# Side-chain replacements in a minibinder against UmuC

The target is error-prone, lesion bypass DNA polymerase V (UmuC) from Gammaproteobacteria.

Target sequence: MPVFALVDCNNFYASCEKLFRPDLKDTPVVVLSNNDGCVVARSREAKLLGIKMGVPVFQIKAEMQRHGILAFSSNYALYADLSSRVMRTLEEMAPRVEVYSIDEAFLDLTGIESAISLVEFGQKVRERIGHWIGITVCVGIAPTKTLAKLANHAAKKYPATQGVVDLTNPDRQRRLLALVPVDDVWGVGRRLSKRLNALGITTALDLANASPRAIRDQFS

Starting binder sequence: GPEEVKRELRKKGKSEEDIFPLDTFAKYTVLYLRGQAKNEGRKVSKEELKEYAKIIFEYFKDLFKEFTLEEFIELALAYLEYLDKQD

Modelled complex:
């Protein structure tokens, strides 16, 4: 049975900026696009204050002043080097690594489960990246890449997971899928989710149980 | 350059697993300061780097137990010189 892990760096650009500013430990920060000054990353604190992704900085200046939110221009040389070191570390820990973006990679863990618990492996990844690089990651583990994305979403959303979610157990998979709105499924956009909702498909579980052929015929 | 500094550390018996975090944070300190300086239209001075490197070394000292502050600063200065020549 295939086993994939998605490793995702939490709030990557913002975490890079705060790593070298210990004085900003609790400070809400945003990172801005060098092209148009729009928010491209938010720290946890900035997210909790309701700062929206993609908003132009000029629209939130009053809120930034009120809450002490700091803005950084993007430092892509720093982010690219940090990403490179994360990816290199993952390549030492897993037999096959597929870089998906600057802050995400899929690991093929097929067969490793016979030697080590998958949750234990995910915690070792978190520990190694945190220790060697200083970045917090979340790990989602599942039989498919789409489910690994979902597992990772849950690992980020629910602190009780301690940053690792394993959905290779079918019962746990079904329970999680029943709680996930269909618009949170990787590859399902806003327009598609509205059409699925009209068909009574509101959760990821509803989508998984639907006839794939009938659904695709409706949207061709 | 930075590769020569790391080579000298290996000659002193430092392992690759110990050098990796030192190298990572030395380069990151320089890249961070250069990003800030670029936004202000200036270059990073050696004195600015030494001062900031002290703060970073102290904050992450558990990662650098096999090394001295002077070794960290030497590697960071080597990165500053190297990267400034690329410009």
């Amino acid at each position: 049975m295939p086993v994939f892990a998605l490793v995702d760096c939490n709030n990557f650009y913002a975490s890079c900026e705060k790593l070298f500013r210990p004085d900003l430990k609790d400070t809400p920060v945003v990172v801005l696009s060098n092209n148009d000054g729009c928010v491209v990353a938010r720290s946890r604190e900035a997210k909790l204050l309701g700062i929206k992704m993609g908003v132009p900085v000029f629209q939130i200046k009053a809120e930034m002043q009120r809450h002490g939110i700091l803005a950084f221009s993007s430092n892509y040389a720093l982010y690219a080097d940090l990403s490179s070191r994360v990816m290199r570390t993952l390549e030492e820990m897993a037999p096959r690594v597929e870089v998906y973006s600057i802050d995400e990679a899929f690991l093929d863990l097929t067969g490793i489960e016979s030697a080590i618990s998958l949750v234990e492996f995910g915690q070792k990844v978190r520990e190694r990246i945190g220790h060697w690089i200083g970045i917090t990651v979340c790990v989602g583990i599942a039989p498919t890449k789409t489910l690994a994305k979902l597992a990772n979403h849950a690992a980020k959303k629910y602190p009780a997971t301690q940053g690792v979610v394993d959905l290779t157990n079918p019962d746990r998979q079904r329970r999680l899928l029943a709680l996930v709105p269909v618009d949170d499924v990787w590859g399902v956009g806003r327009r598609l989710s509205k059409r699925l909702n009209a068909l009574g498909i509101t959760t990821a579980l509803d989508l998984a149980n639907a006839s794939p052929r009938a659904i695709r015929d409706q949207f061709s | 350059g930075p590769e020569e500094v790391k080579r000298e550390l290996r000659k002193k018996g430092k392992s690759e697993e110990d050098i990796f975090p030192l190298d990572t944070f030395a380069k990151y300190t320089v890249l961070y300061l250069r990003g800030q300086a670029k936004n202000e239209g200036r270059k990073v001075s050696k004195e600015e780097l030494k001062e900031y490197a002290k703060i970073i070394f102290e904050y992450f000292k558990d990662l650098f137990k096999e090394f001295t502050l002077e070794e960290f600063i030497e590697l960071a200065l080597a990165y500053l010189e190297y990267l400034d020549k690329q410009d």

All structures and binding effects described here are computed, and none has been measured.

## K to H at position 27

What happens when histidine replaces binder K27, which forms a salt bridge with target D81 but lies near the like charge of target R85?

The predicted effect is negative, and the variant cannot be placed reliably on the target. Shorter and mostly neutral, histidine probably gives up more attraction to D81 than it saves in repulsion from R85.

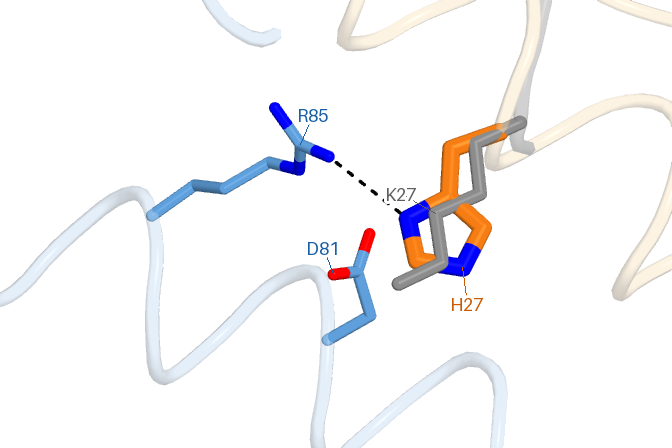
K to H at position 27, with the old side chain gray, the new one orange, and target D81 and R85 blue. Throughout, dashed lines are the polar contacts of just the one model drawn; only those that persist from model to model count as bonds in the text.

## L to Q at position 31

Binder L31 rests against target A77, L78 and D81, and its backbone hydrogen-bonds to target N75. How does glutamine fare here?

It is predicted to be strongly damaging, with no dependable binding geometry. A polar amide is likely a poor partner for the nonpolar side chains of A77 and L78.

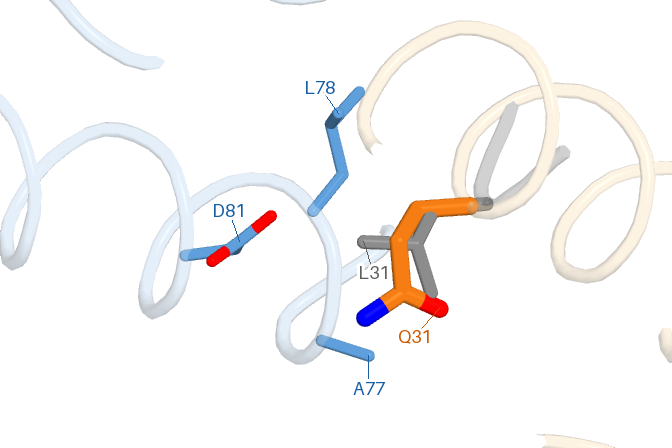
L to Q at position 31, beside target A77, L78 and D81.

## Y to M at position 32

What does methionine do in place of binder Y32, which lies against target F20 and R21?

The replacement is predicted to be damaging. M32 touches target E17, F20 and L78, but not R21. Elsewhere, binder P21 gains contact with target W132, while binder F60 loses target L19. The new contacts apparently do not compensate for those lost.

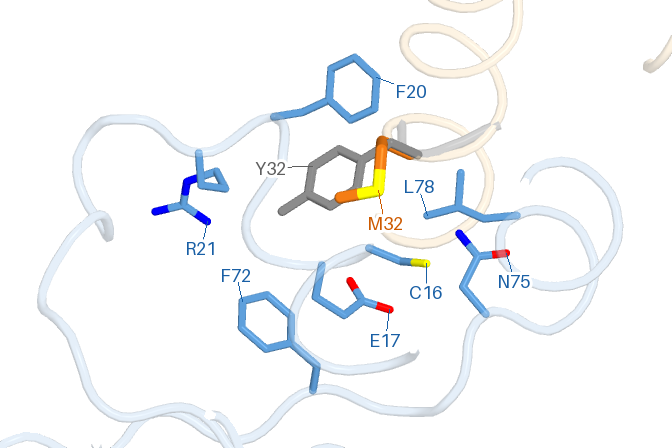
Y to M at position 32, with target residues including E17, F20, R21 and L78.

## D to Y at position 23

Binder D23 forms a salt bridge with target R85. What follows if it becomes tyrosine?

The predicted effect is strongly negative, and the modelled complex is uncertain. An aromatic ring can stack against arginine, but it lacks the negative charge that seems to matter here.

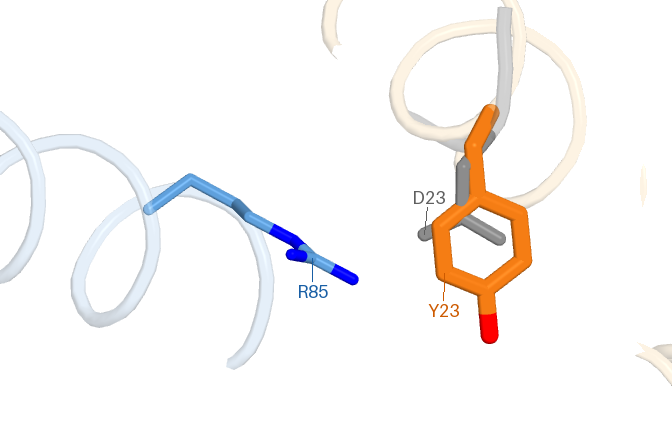
D to Y at position 23, next to target R85.

## G to N at position 35

How does asparagine compare with binder G35, which only grazes target N75?

Its predicted effect is negative. No trustworthy structure shows why, though there may be little room for a side chain.

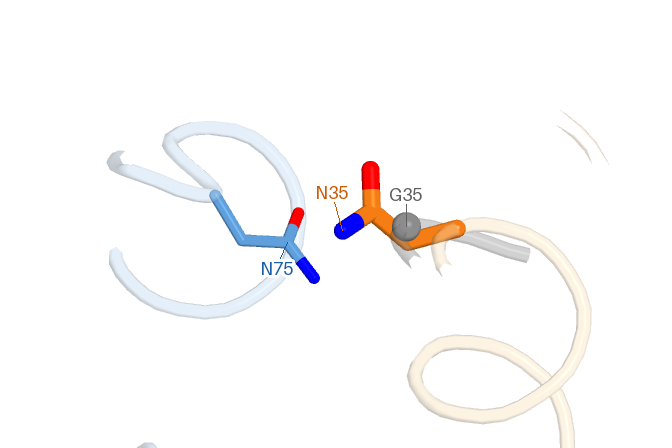
G to N at position 35, near target N75.

## D to F at position 23

What if phenylalanine replaces binder D23, the charged partner of target R85?

This variant is predicted to be severely damaging, and its position on the target is unresolved. Rings with and without a hydroxyl both fare badly, which points to the lost salt bridge as a shared cause.

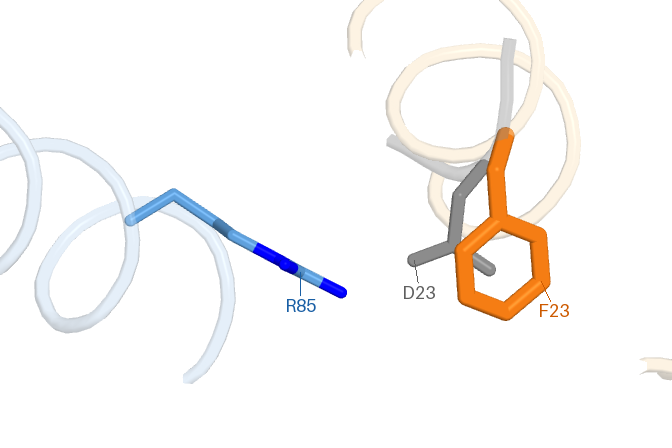
D to F at position 23, next to target R85.

## Y to H at position 32

Can histidine take over from binder Y32 against target F20 and R21?

The predicted effect is negative, with no reliable view of the new contacts. Together with the methionine result, this suggests that tyrosine's larger ring and hydroxyl are better suited to spanning both target residues.

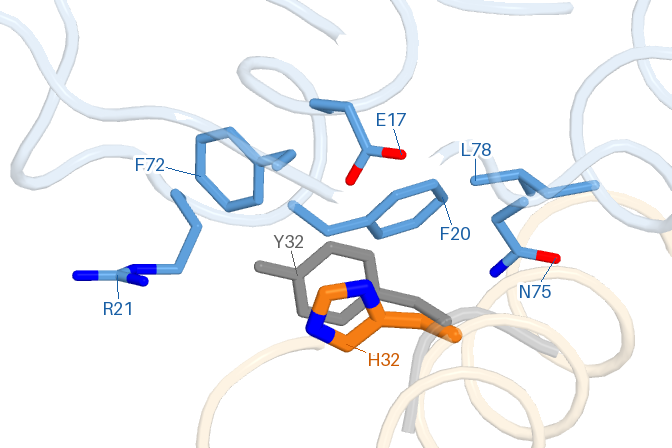
Y to H at position 32, with target residues including F20 and R21.

## G to N at position 35 and F to L at position 64

Binder G35 sits just within reach of target N75, while F64, in a binder loop, makes no lasting target contact. What comes of replacing both?

The pair is predicted to be damaging and yields no convincing complex. N35 is also unfavorable alone, so L64 does not appear to rescue it; the leucine's own effect is unknown.

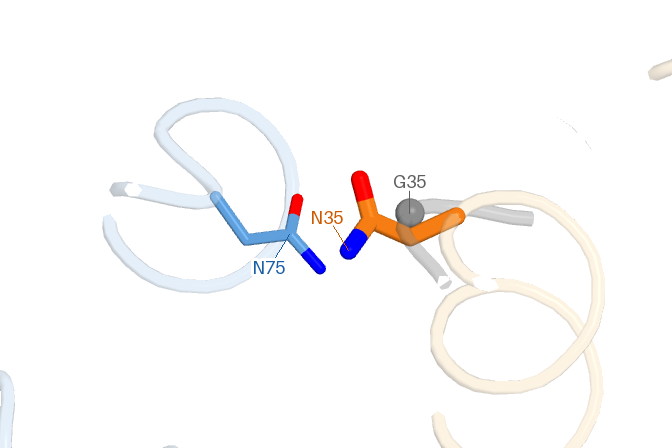
G to N at position 35 in the paired variant, near target N75.

## L to F at position 31

How does phenylalanine suit the place of binder L31 against target A77, L78 and D81?

The predicted effect is negative, and the binding arrangement is uncertain. The penalty is smaller than for glutamine, plausibly because the ring keeps the site nonpolar, although it may be too broad and rigid to fit.

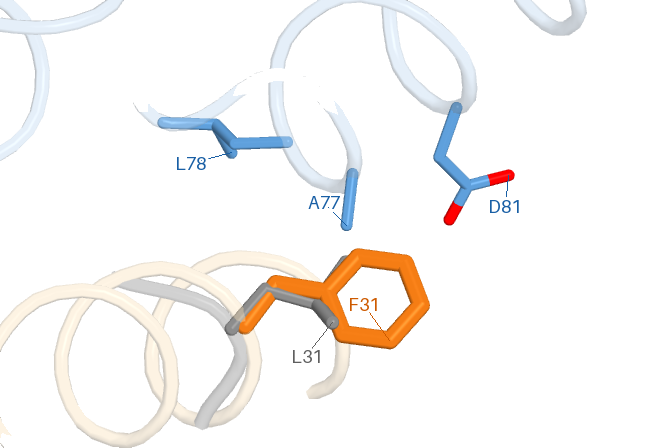
L to F at position 31, beside target A77, L78 and D81.

## D to L at position 23 and Y to A at position 79

Binder D23 pairs with the charge of target R85, which binder Y79 merely brushes. What do leucine and alanine do in their places?

Together they are predicted to be highly damaging, leaving no well-defined placement. Their effects cannot be separated, but every variant lacking D23 fares very poorly, consistent with an important salt bridge. The starting design remains the parent sequence.

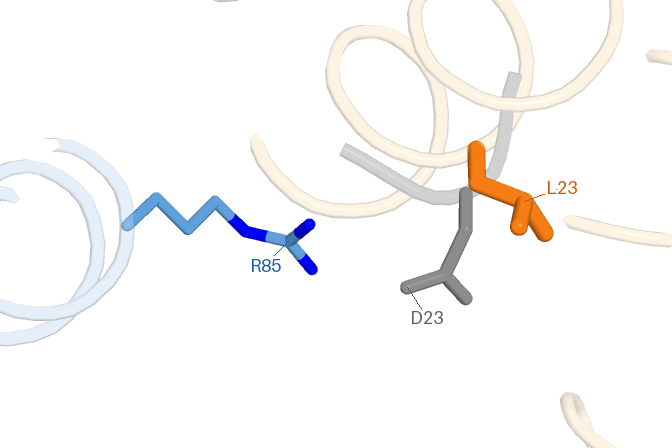
D to L at position 23, next to target R85.

## F to Y at positions 25 and 60

Binder F25 contacts target L19 and I133, and binder F60 also meets L19. What does adding a hydroxyl to each ring do?

The predicted effect is positive, and both replacements enter the parent sequence. Y25 keeps I133 but loses L19 in this model, while Y60 hydrogen-bonds to the L19 backbone. That bond may explain the gain by satisfying a polar group beside a nonpolar patch, but neither replacement is tested alone.

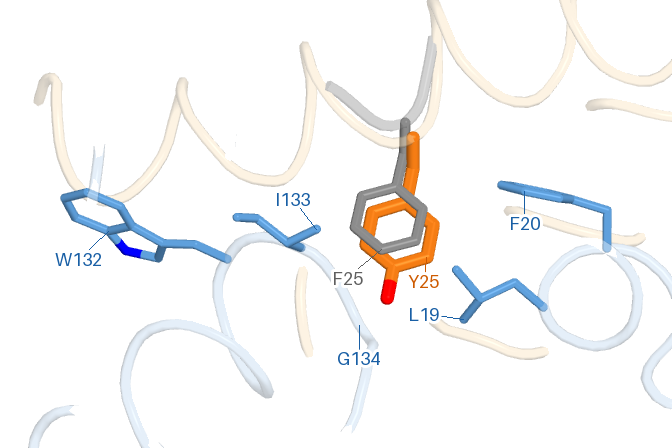
F to Y at position 25, with target L19, F20, W132, I133 and G134.

## T to W at position 24

In the new parent sequence, binder T24 lies against target R85 and hydrogen-bonds both to it and to the backbone of target W132. How does tryptophan compare?

It has a strongly negative predicted effect, and no credible bound structure emerges. The bulky ring probably crowds a snug site while removing threonine's hydrogen-bonding hydroxyl.

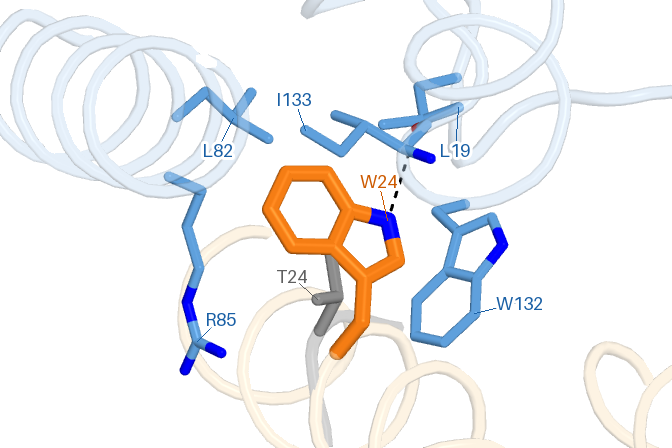
T to W at position 24, among target L19, L82, R85, W132 and I133.

## N to A at position 39

Binder N39 makes only glancing contact with target S73. Does trimming it to alanine matter?

The replacement is predicted to be damaging. A39 has no persistent target contact, and binder Y32 loses its contact with target R21. The cost may therefore be indirect, although the contacts do not show how the two changes are linked.

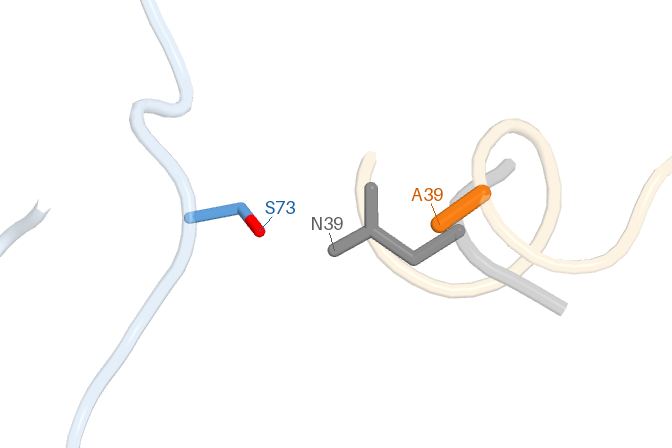
N to A at position 39, near target S73.

## P to E at position 21

What is the effect of glutamate in place of binder P21, which leans on target W132 in the parent sequence?

It is predicted to be tolerated, with about no change, and is not carried forward. E21 hydrogen-bonds to target H131 but gives up W132, apparently an even trade.

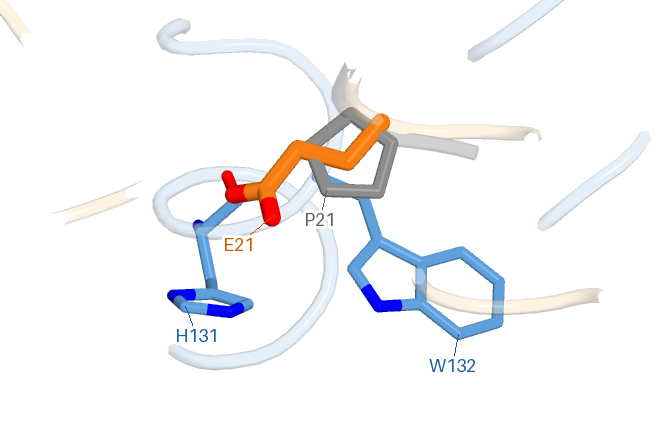
P to E at position 21, beside target H131 and W132.

## P to I at position 21

And if isoleucine replaces binder P21 against target W132?

This is predicted to be strongly advantageous, and I21 joins the parent sequence. It contacts both target H131 and W132, while binder E17 gains a hydrogen bond to W132. A branched nonpolar side chain likely covers the two rings well. Removing proline may also help the binder's helix, but the glutamate result suggests that this alone is not enough.

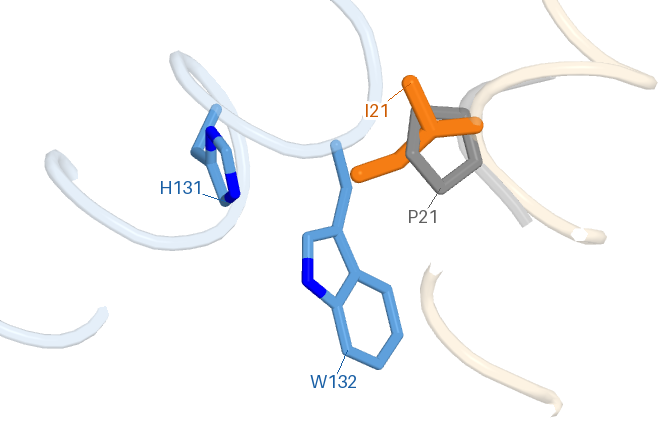
P to I at position 21, beside target H131 and W132.

## L to M at position 31

How does methionine perform in place of binder L31, with its contacts to target A77, L78 and D81 and its backbone bond to target N75?

The predicted effect is positive, and M31 is kept. It retains the same partners. Elsewhere, binder I56 gains contact with target P22, binder E17 loses its hydrogen bond to target W132, and binder K27 loses its close packing with target D81 but keeps the salt bridge. These shifts do not clearly explain the gain. Being both nonpolar and flexible, methionine may fit in a way that glutamine and phenylalanine cannot.

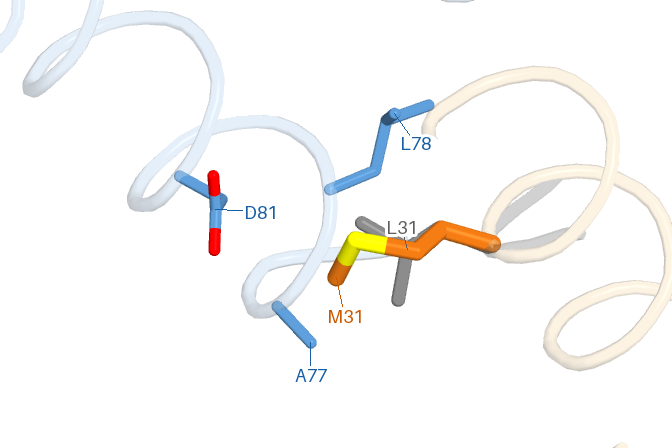
L to M at position 31, beside target A77, L78 and D81.

## What the target wants from a binder

The best design of the series carries I21, Y25, M31 and Y60. Their combined predicted effect relative to the start is strongly positive, and the interface is modelled with confidence.

Final binder sequence: GPEEVKRELRKKGKSEEDIFILDTYAKYTVMYLRGQAKNEGRKVSKEELKEYAKIIFEYYKDLFKEFTLEEFIELALAYLEYLDKQD

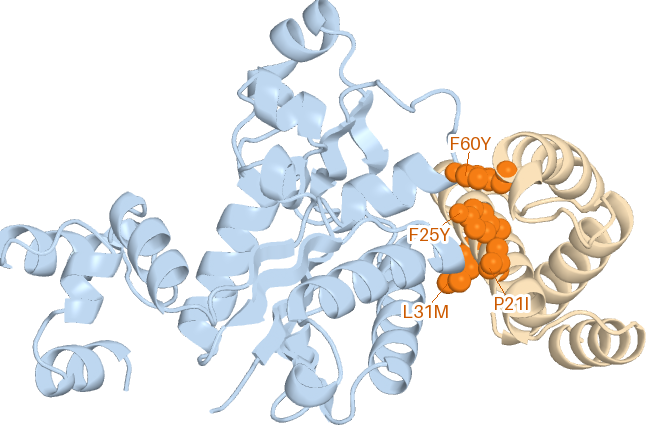
The final complex, with the target pale blue, the binder pale orange and the side chains that differ from the start as orange spheres.

The binder's second helix carries most of the interface. Around target D81 and R85, the predictions favor complementary charges at binder D23 and K27, with a small hydrogen-bonding residue, T24, between them. On either side they favor nonpolar side chains: branched I21 against target H131 and W132, and flexible M31 against target A77 and L78. Binder Y28, never varied, reaches target F20, L78, D81, L82 and R85.

Along target L19 to P22, the models favor tyrosine at binder position 32 and, as a pair, at 25 and 60. From the third helix, binder Y52 and Y60 hydrogen-bond to the target backbone, while I56 and Y59 cover target P22.

The predictions argue against removing the charge at binder position 23 or 27, placing a large ring at 24, using a polar amide or rigid ring at 31, or shrinking Y32. They also favor keeping binder G35 and N39, however light their contacts appear.